# Reading a nanobody interface on a Vibrio DUF4116 protein

The most distinctive residue of this site is an aspartate on a helix of the target, with a tyrosine beside it and a phenylalanine and a second aspartate close by. It offers a binder negative charge and greasy surface almost side by side. The target is a DUF4116 domain-containing protein from Vibrio, and the binder is a nanobody.

Target sequence: MYRILPKCLLNQWHYEKLIKLNGVFLKWIPQEMKNYDLCFDALSSDGTLLKYVPNELIDKPMCYEALCRNNNARACVPDSLWDAHCERIIAKKLNGYHCSYI

Starting nanobody: QVQLVESGGGLVQAGGSLRLSCAASGYTDSINHMGWYRQAPGKERELVAGIIISRGFIYYADSVKGRFTISRDNAKNTVYLQMNSLKPEDTAVYYCAARAKGSNPFDYWGQGTQVTVSS

Predicted starting complex, target first:
Amino acid sequence: MYRILPKCLLNQWHYEKLIKLNGVFLKWIPQEMKNYDLCFDALSSDGTLLKYVPNELIDKPMCYEALCRNNNARACVPDSLWDAHCERIIAKKLNGYHCSYI
Amino acid sequence: QVQLVESGGGLVQAGGSLRLSCAASGYTDSINHMGWYRQAPGKERELVAGIIISRGFIYYADSVKGRFTISRDNAKNTVYLQMNSLKPEDTAVYYCAARAKGSNPFDYWGQGTQVTVSS
């Protein structure tokens, strides 16, 4: 049970392996062990995992990746980061087009 | 361990252009995210543009999209901000920032370069 392991027994390599298996493990990774790359990689599994990303790490690229992966991530995007590109991503996915970050 | 040096700021008339440069030196092999921020007097520092090098991901603040272009030297370690159609509200100190792989906040900030846009 990964969520019950003492954090002193796990290192960055273990967390990277967990996220590779399933981004949902982000929910149980200690807050201080969540870095930018780990969180970004988790979003590739499911964009709604943005809700488990520390607020200070959330930026426009993460929001775009999250929306590209799952339109339901809309509820998780901070209002201050919502922009016209977010709207284009939502529109493209509803019409079946490939997601574009640019 | 990493130093960022901005250049290219100055005074320009509205509608004009400037090109900012940010040269990174030191242990730059780990840098995977670079960006430009700006701060006008009495305002909070705000995002202008950024690039995630490992993903080739470029992004802009809405207020500058279509007018500003961020780019990177192929040899890496230098990031540019081409600023076109400048407006008086673009007046600010522009800061380069960089993040190392695996770090949380931007670890490195430059000293800033002043951009002043007159009417």

Residues are counted sequentially along each chain, not by an antibody scheme. Nothing here was tested at the bench: the structures and the effects on binding all come from computation.

The central aspartate is D37 of the target, with Y36, F40 and D41 around it. Target residues K60, P61 and Y64 add a second patch, D83, A84, H85 and R88 a third, and Y101 and I102 lie in a loop. In the starting design, binder N32 (CDR1) hydrogen-bonds to D37, I52 and F57 (CDR2) cover nonpolar surface, and R55 (CDR2) forms a salt bridge with D41.

## I52V/N104S

Q: Two edits go into the starting design. Binder I52, in CDR2, lies against target Y36, F40 and P61. Binder N104, in CDR3, rests on target N35 and L57. What happens when both side chains are trimmed?

A: The variant is predicted to impair binding, so the starting design remains the best design so far. The model settles on no reliable pose, so new contacts cannot be read. Both new side chains are smaller and may fill their places less well, but the two edits cannot be separated.

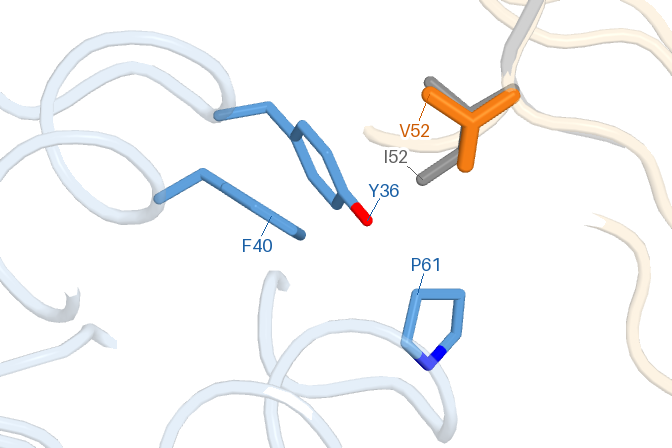
Close-up of I52V, laid onto the earlier design's pose, with the old side chain in gray, the new one in orange and target residues Y36, F40 and P61 in blue. Here and below, any dashes link polar atoms that lie close in one sampled model; a bond that most other predictions lack is treated as absent in the text.

## N32W

Q: Binder N32, in CDR1, hydrogen-bonds to target D37. Could a large aromatic side chain serve better beside this acid and its neighbor Y36?

A: The predicted effect is negative, and N32 stays. No dependable pose emerges for W32. A likely reason is that tryptophan is much bulkier than asparagine and mostly nonpolar, a poor match for a charged aspartate.

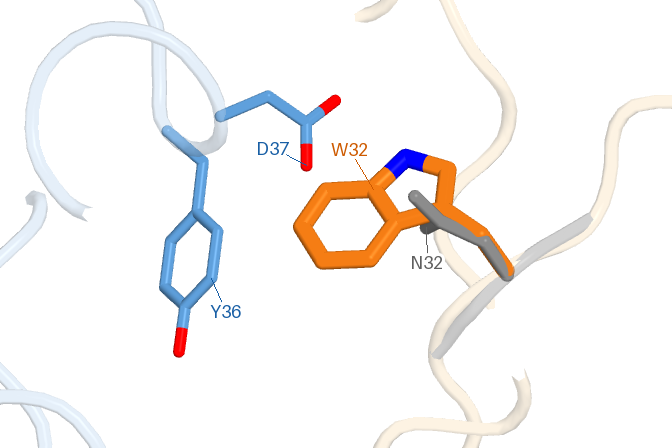
Close-up of N32W, laid onto the earlier design's pose, with target residues Y36 and D37.

## H33Q/S103A

Q: Binder H33, in CDR1, packs against target Y36. Binder S103, in CDR3, makes only light contact with the same tyrosine. What if the first becomes glutamine and the second alanine?

A: This variant is predicted to improve binding and becomes the best design so far. Q33 lightly touches target Y36, D59 and P61, while A103 still grazes Y36. Elsewhere, binder R55 gains a salt bridge with E65, D62 with R88, and R99 with D37, while I52 loses P61 and D62 moves off D83. The new charge pairs may account for the gain, though neither edit can claim it alone.

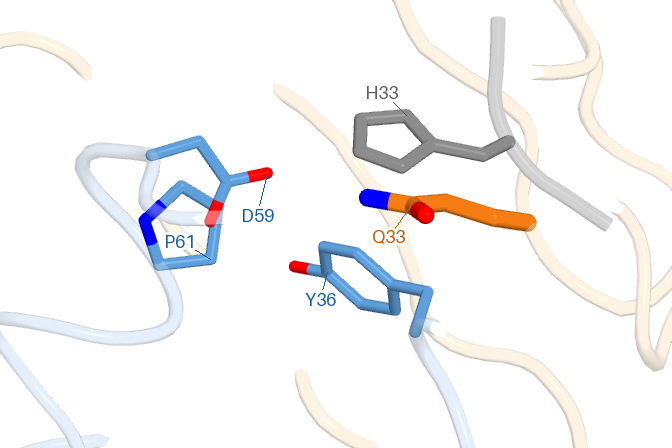
Close-up of H33Q with target residues Y36, D59 and P61.

## Q33R/A103S

Q: Binder Q33 now sits lightly against target Y36, D59 and P61, and A103 against Y36. One edit puts a positive charge at 33, near the acid D59; the other restores the serine at 103. Does the charge find a partner?

A: The variant is predicted to destabilize the complex strongly, and Q33 and A103 are kept. There is no trustworthy pose to show where R33 goes. Arginine's extra length and charge may not suit a spot beside a tyrosine and a proline, but the serine changed too, so the cause stays open.

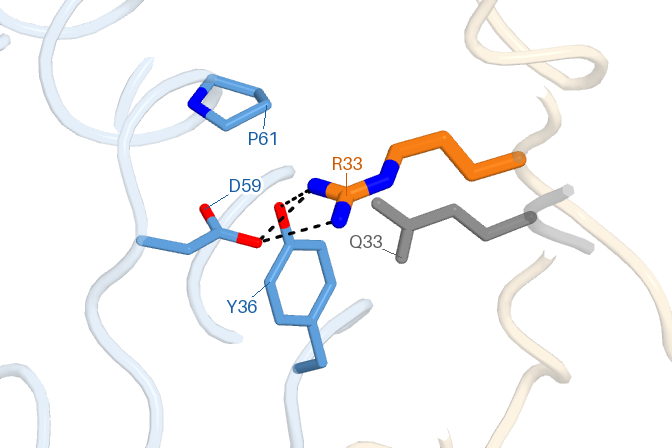
Close-up of Q33R with target residues Y36, D59 and P61.

## Y59F/A103S

Q: Binder Y59, in CDR2, packs on target P61. The first edit removes only its hydroxyl group; the second again turns A103, which lightly meets Y36, into serine. Is the ring at 59 enough?

A: The predicted effect is negative, and large. The best design so far is unchanged. The new arrangement is too uncertain to read, and the earlier contacts do not explain so big a drop: phenylalanine keeps the aromatic ring, and no polar contact was listed for the old tyrosine.

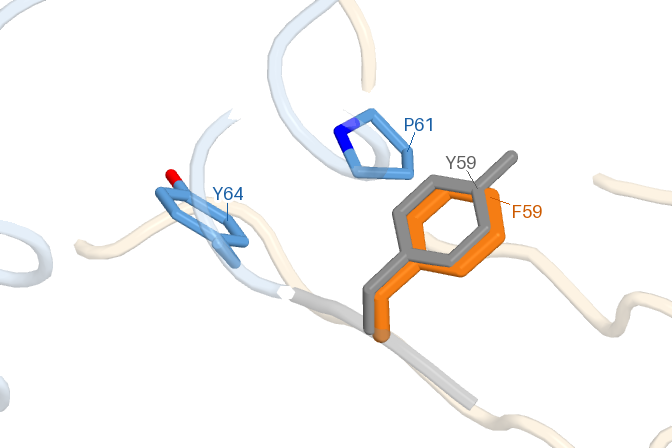
Close-up of Y59F with target residues P61 and Y64.

## N32D/M34V

Q: Position 32 returns, this time with an acid. Binder N32 hydrogen-bonds to target D37, and M34, also in CDR1, has no steady contact with the target. What follows from placing aspartate near aspartate while M34 becomes valine?

A: Binding is predicted to improve, and both edits are carried forward. D32 sits near D37 with the same charge, which should be unfavorable by itself, and V34 still has no steady contact. Binder I52 regains P61 and F57 regains Y64, but R55 loses its hydrogen bond to S44 and its salt bridge with E65. These mixed changes do not clearly explain the gain.

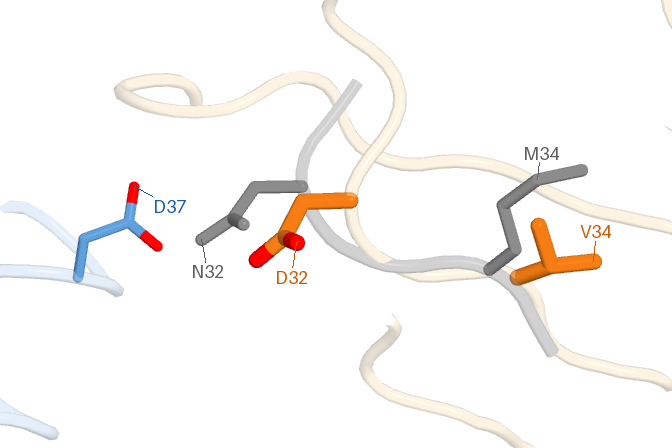
Close-up of N32D and M34V with target residue D37.

## I52Y/I58M

Q: Binder I52 lies against target Y36, F40 and P61, and I58, also in CDR2, only grazes Y101. Would a tyrosine at 52 and a methionine at 58 cover more surface?

A: This variant is predicted to impair binding by a wide margin, so both isoleucines stay. The model gives no firm placement for either new side chain. Tyrosine is larger than isoleucine and carries a polar group, so it may not fit the same nonpolar patch, though the methionine could share the blame.

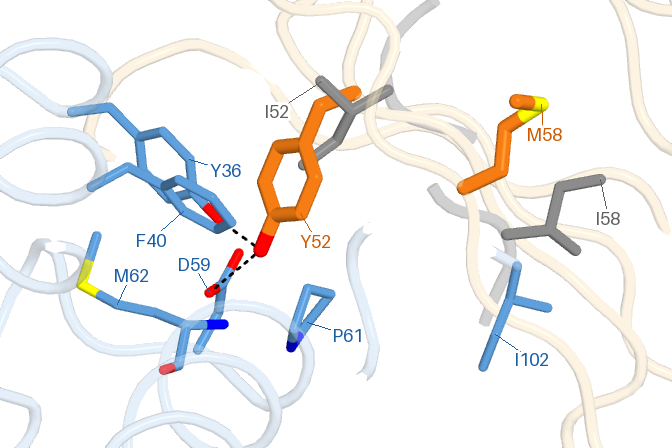
Close-up of I52Y and I58M with target residues Y36, F40, D59, P61, M62 and I102.

## D32Q/I58L

Q: One edit removes the charge of binder D32, which sits near the like-charged D37 of the target. The other swaps I58, lightly touching Y101, for its isomer leucine. Does relieving the repulsion help?

A: The complex is predicted to be strongly destabilized, and the best design so far stands. Q32 only grazes D37, while L58 packs on target I102. Binder D62 loses a hydrogen bond to the backbone of A84, which may contribute, but the contacts leave most of the result unexplained.

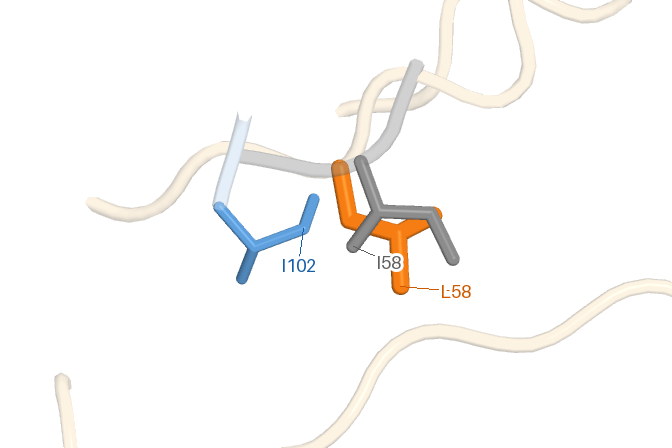
Close-up of I58L with target residue I102.

## D32E

Q: Now position 32 changes alone. Binder D32 lies near target D37, acid beside acid. Glutamate keeps the charge and adds length. Is the extra reach useful?

A: The predicted effect is positive, and E32 joins the best design so far. The like charges remain close, while binder I52 loses its packing on Y36 and P61 and F57 loses Y64. On paper the interface looks thinner, so the contacts do not explain the improvement. Since this is a single edit, however, the predicted gain belongs to it.

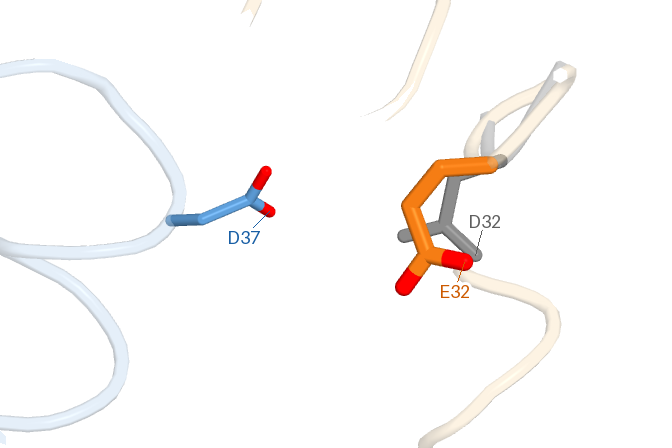
Close-up of D32E with target residue D37.

## F57I

Q: Binder F57, in CDR2, packs on target F40, P61 and E65. What happens if the aromatic ring gives way to a smaller, branched aliphatic side chain?

A: The variant is predicted to stabilize the complex, and I57 is carried forward. It packs on target F40 and Y101, giving up P61 and E65. Isoleucine is still nonpolar and suits these aromatic neighbors, perhaps with less crowding, though the contact changes alone do not prove it.

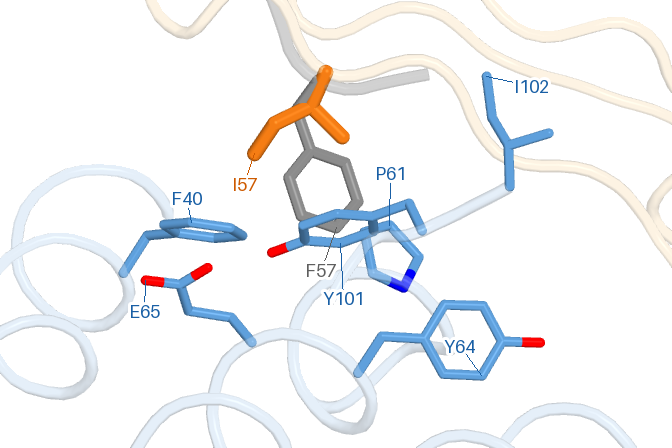
Close-up of F57I with target residues F40, P61, Y64, E65, Y101 and I102.

## I52P/I58V

Q: Binder I52 packs on target F40 and P61, and I58 lightly meets Y101 and I102. Both edits keep the side chains nonpolar: proline at 52, valine at 58. Is nonpolar character sufficient?

A: Binding is predicted to suffer badly, and the best design so far keeps both isoleucines. No pose is reliable enough to describe. Proline and valine are each smaller than isoleucine, so lost coverage is a plausible reason, but the pair hides which edit matters more.

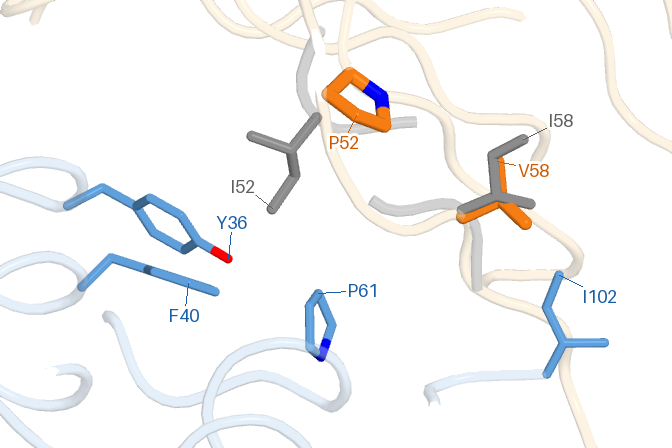
Close-up of I52P and I58V, laid onto the earlier design's pose, with target residues Y36, F40, P61 and I102.

## E32H/P105F

Q: Binder E32 sits near the like-charged target D37, and P105, in CDR3, packs on Y36. Could histidine pair with the acid while phenylalanine gives the tyrosine a larger partner?

A: The predicted effect is strongly negative, and neither edit is kept. H32 does hydrogen-bond to D37, but F105 packs on target E56 and L57 instead of Y36. Binder Y60 gains I102 and N104 gains N35, while D62 loses its contacts with D83 and its hydrogen bond to the backbone of A84. Those losses may outweigh the gains; which edit causes them is unclear.

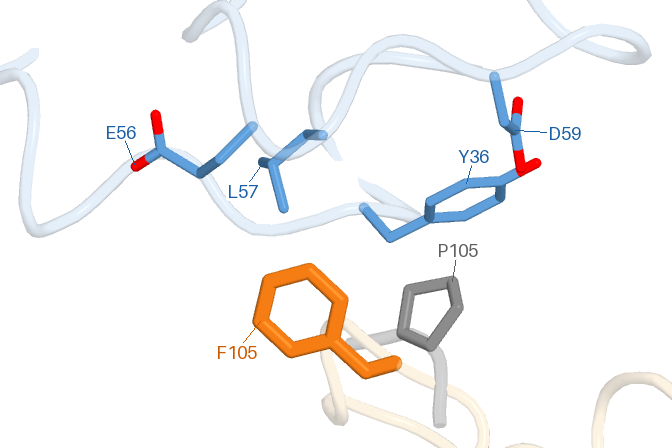
Close-up of P105F with target residues Y36, E56, L57 and D59.

## G102D

Q: Binder G102, in CDR3, has no side chain, but its backbone hydrogen-bonds to target N35 and D37. What does an acidic side chain do here?

A: This single edit is predicted to impair binding severely, and the glycine remains. The model finds no convincing pose. Aspartate adds both bulk and negative charge close to D37, and either could disturb the backbone contacts.

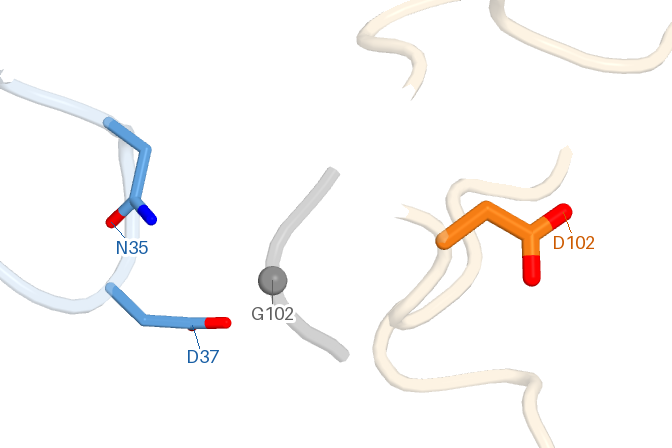
Close-up of G102D, laid onto the earlier design's pose, with target residues N35 and D37.

## E32D/R55K

Q: Binder E32 returns to aspartate, still near target D37. At the same time R55, which packs on F40, forms salt bridges with D37 and D41 and hydrogen-bonds to the backbone of D37, becomes lysine. Is any positive charge good enough?

A: The variant is predicted to destabilize the complex by a large margin, so E32 and R55 stay. K55 still packs on F40 and bridges to D41, but its links to D37 are gone, and binder P105 loses Y36. Lysine has fewer hydrogen-bonding groups than arginine, which fits the lost contacts, though the shorter acid may also matter.

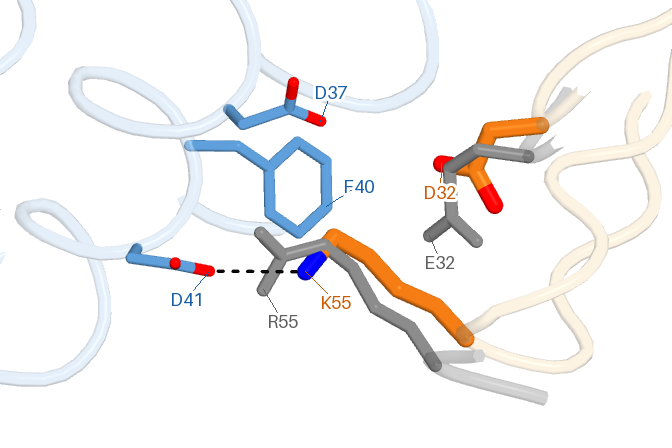
Close-up of R55K and E32D with target residues D37, F40 and D41.

## E32R/R55S

Q: Here the charges are rearranged. Binder E32, near target D37, becomes arginine, while R55, with its contacts to D37, D41 and F40, becomes serine. Can a positive charge at 32 replace the one at 55?

A: The predicted effect is negative and large, and the best design so far is unchanged. The pose shifts: R32 finds no steady contact, and S55 hydrogen-bonds to target E65. Binder Q33 gains a hydrogen bond to Y36, and I57 trades F40 and Y101 for Y64 and C68, while L47 leaves K60. Uncharged serine cannot replace arginine's salt bridges, a likely part of the loss.

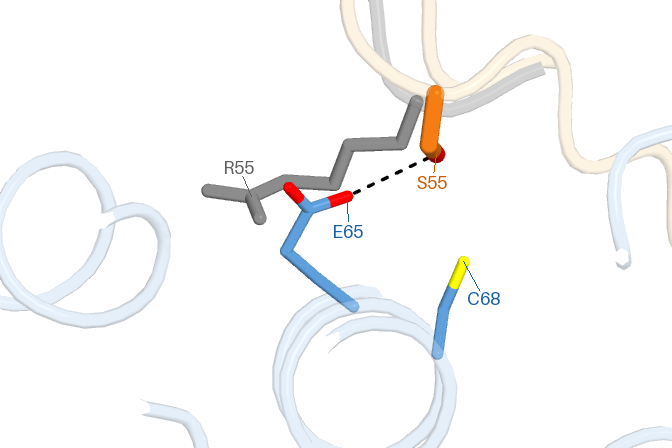
Close-up of R55S, with the old binder laid onto the new pose and target residues E65 and C68.

## Y27W/I52T

Q: Binder Y27, in CDR1, has no steady target contact, while I52 packs on F40 and P61. One edit enlarges the first; the other makes the second more polar. What does the interface make of it?

A: Binding is predicted to be much impaired, and both original residues stay. No credible pose is available. Threonine's hydroxyl is a poor match for a nonpolar patch, which may explain part of the result, but the tryptophan cannot be ruled out.

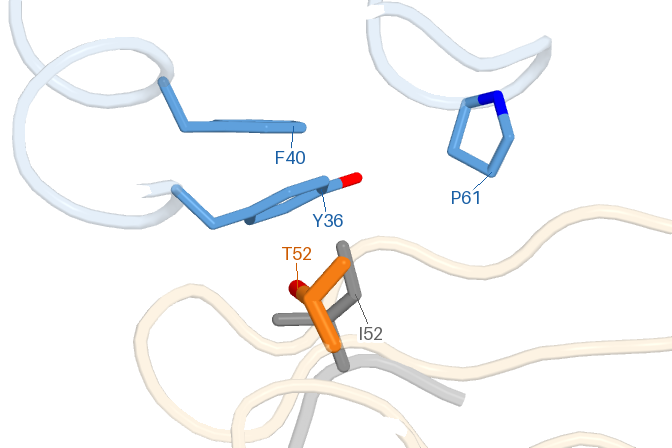
Close-up of I52T with target residues Y36, F40 and P61.

## The final design

The overall best is the design that took F57I last. It differs from the start by N32E, H33Q, M34V, F57I and S103A, and is predicted to bind far better than the starting design.

Final nanobody: QVQLVESGGGLVQAGGSLRLSCAASGYTDSIEQVGWYRQAPGKERELVAGIIISRGIIYYADSVKGRFTISRDNAKNTVYLQMNSLKPEDTAVYYCAARAKGANPFDYWGQGTQVTVSS

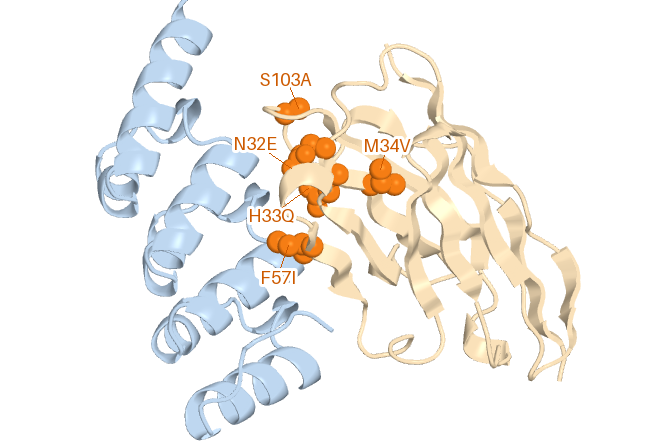
The whole final complex, with the target in pale blue, the binder in pale orange and the side chains that differ from the start as orange spheres.

## What this target wants from a binder

The predictions favor arginine at binder position 55, where it packs on target F40 and reaches both D37 and D41. Lysine and serine there both came with large predicted losses, though each arrived with a change at 32.

Position 52 favors isoleucine against F40 and P61. Valine, tyrosine, proline and threonine all fared worse in the predictions, always alongside a second edit. Position 57 also favors a nonpolar side chain, with isoleucine predicted better than phenylalanine in a direct comparison.

At position 32 an acid is favored, glutamate above aspartate, even though it sits near D37. Tryptophan was predicted worse by itself; glutamine, histidine and arginine were worse in pairs. The contacts do not explain this preference, so it is best treated as a pattern and not as a rule about charge.

Position 102 should stay glycine, leaving its backbone free to meet N35 and D37. Glutamine at 33 with alanine at 103 is favored as a pair. Tyrosine at 59, proline at 105 and isoleucine at 58 also look worth keeping, with less certainty, because they were changed only in company.

Around the edge, binder D62 pairs with target R88, K65 meets H85 and I102, R99 pairs with D37, and L47 packs on K60. These were never varied, so their value is only inferred from the modelled contacts. What the predictions advise against is polar or poorly fitting side chains at 52, loss of arginine at 55, and added bulk or charge at 102.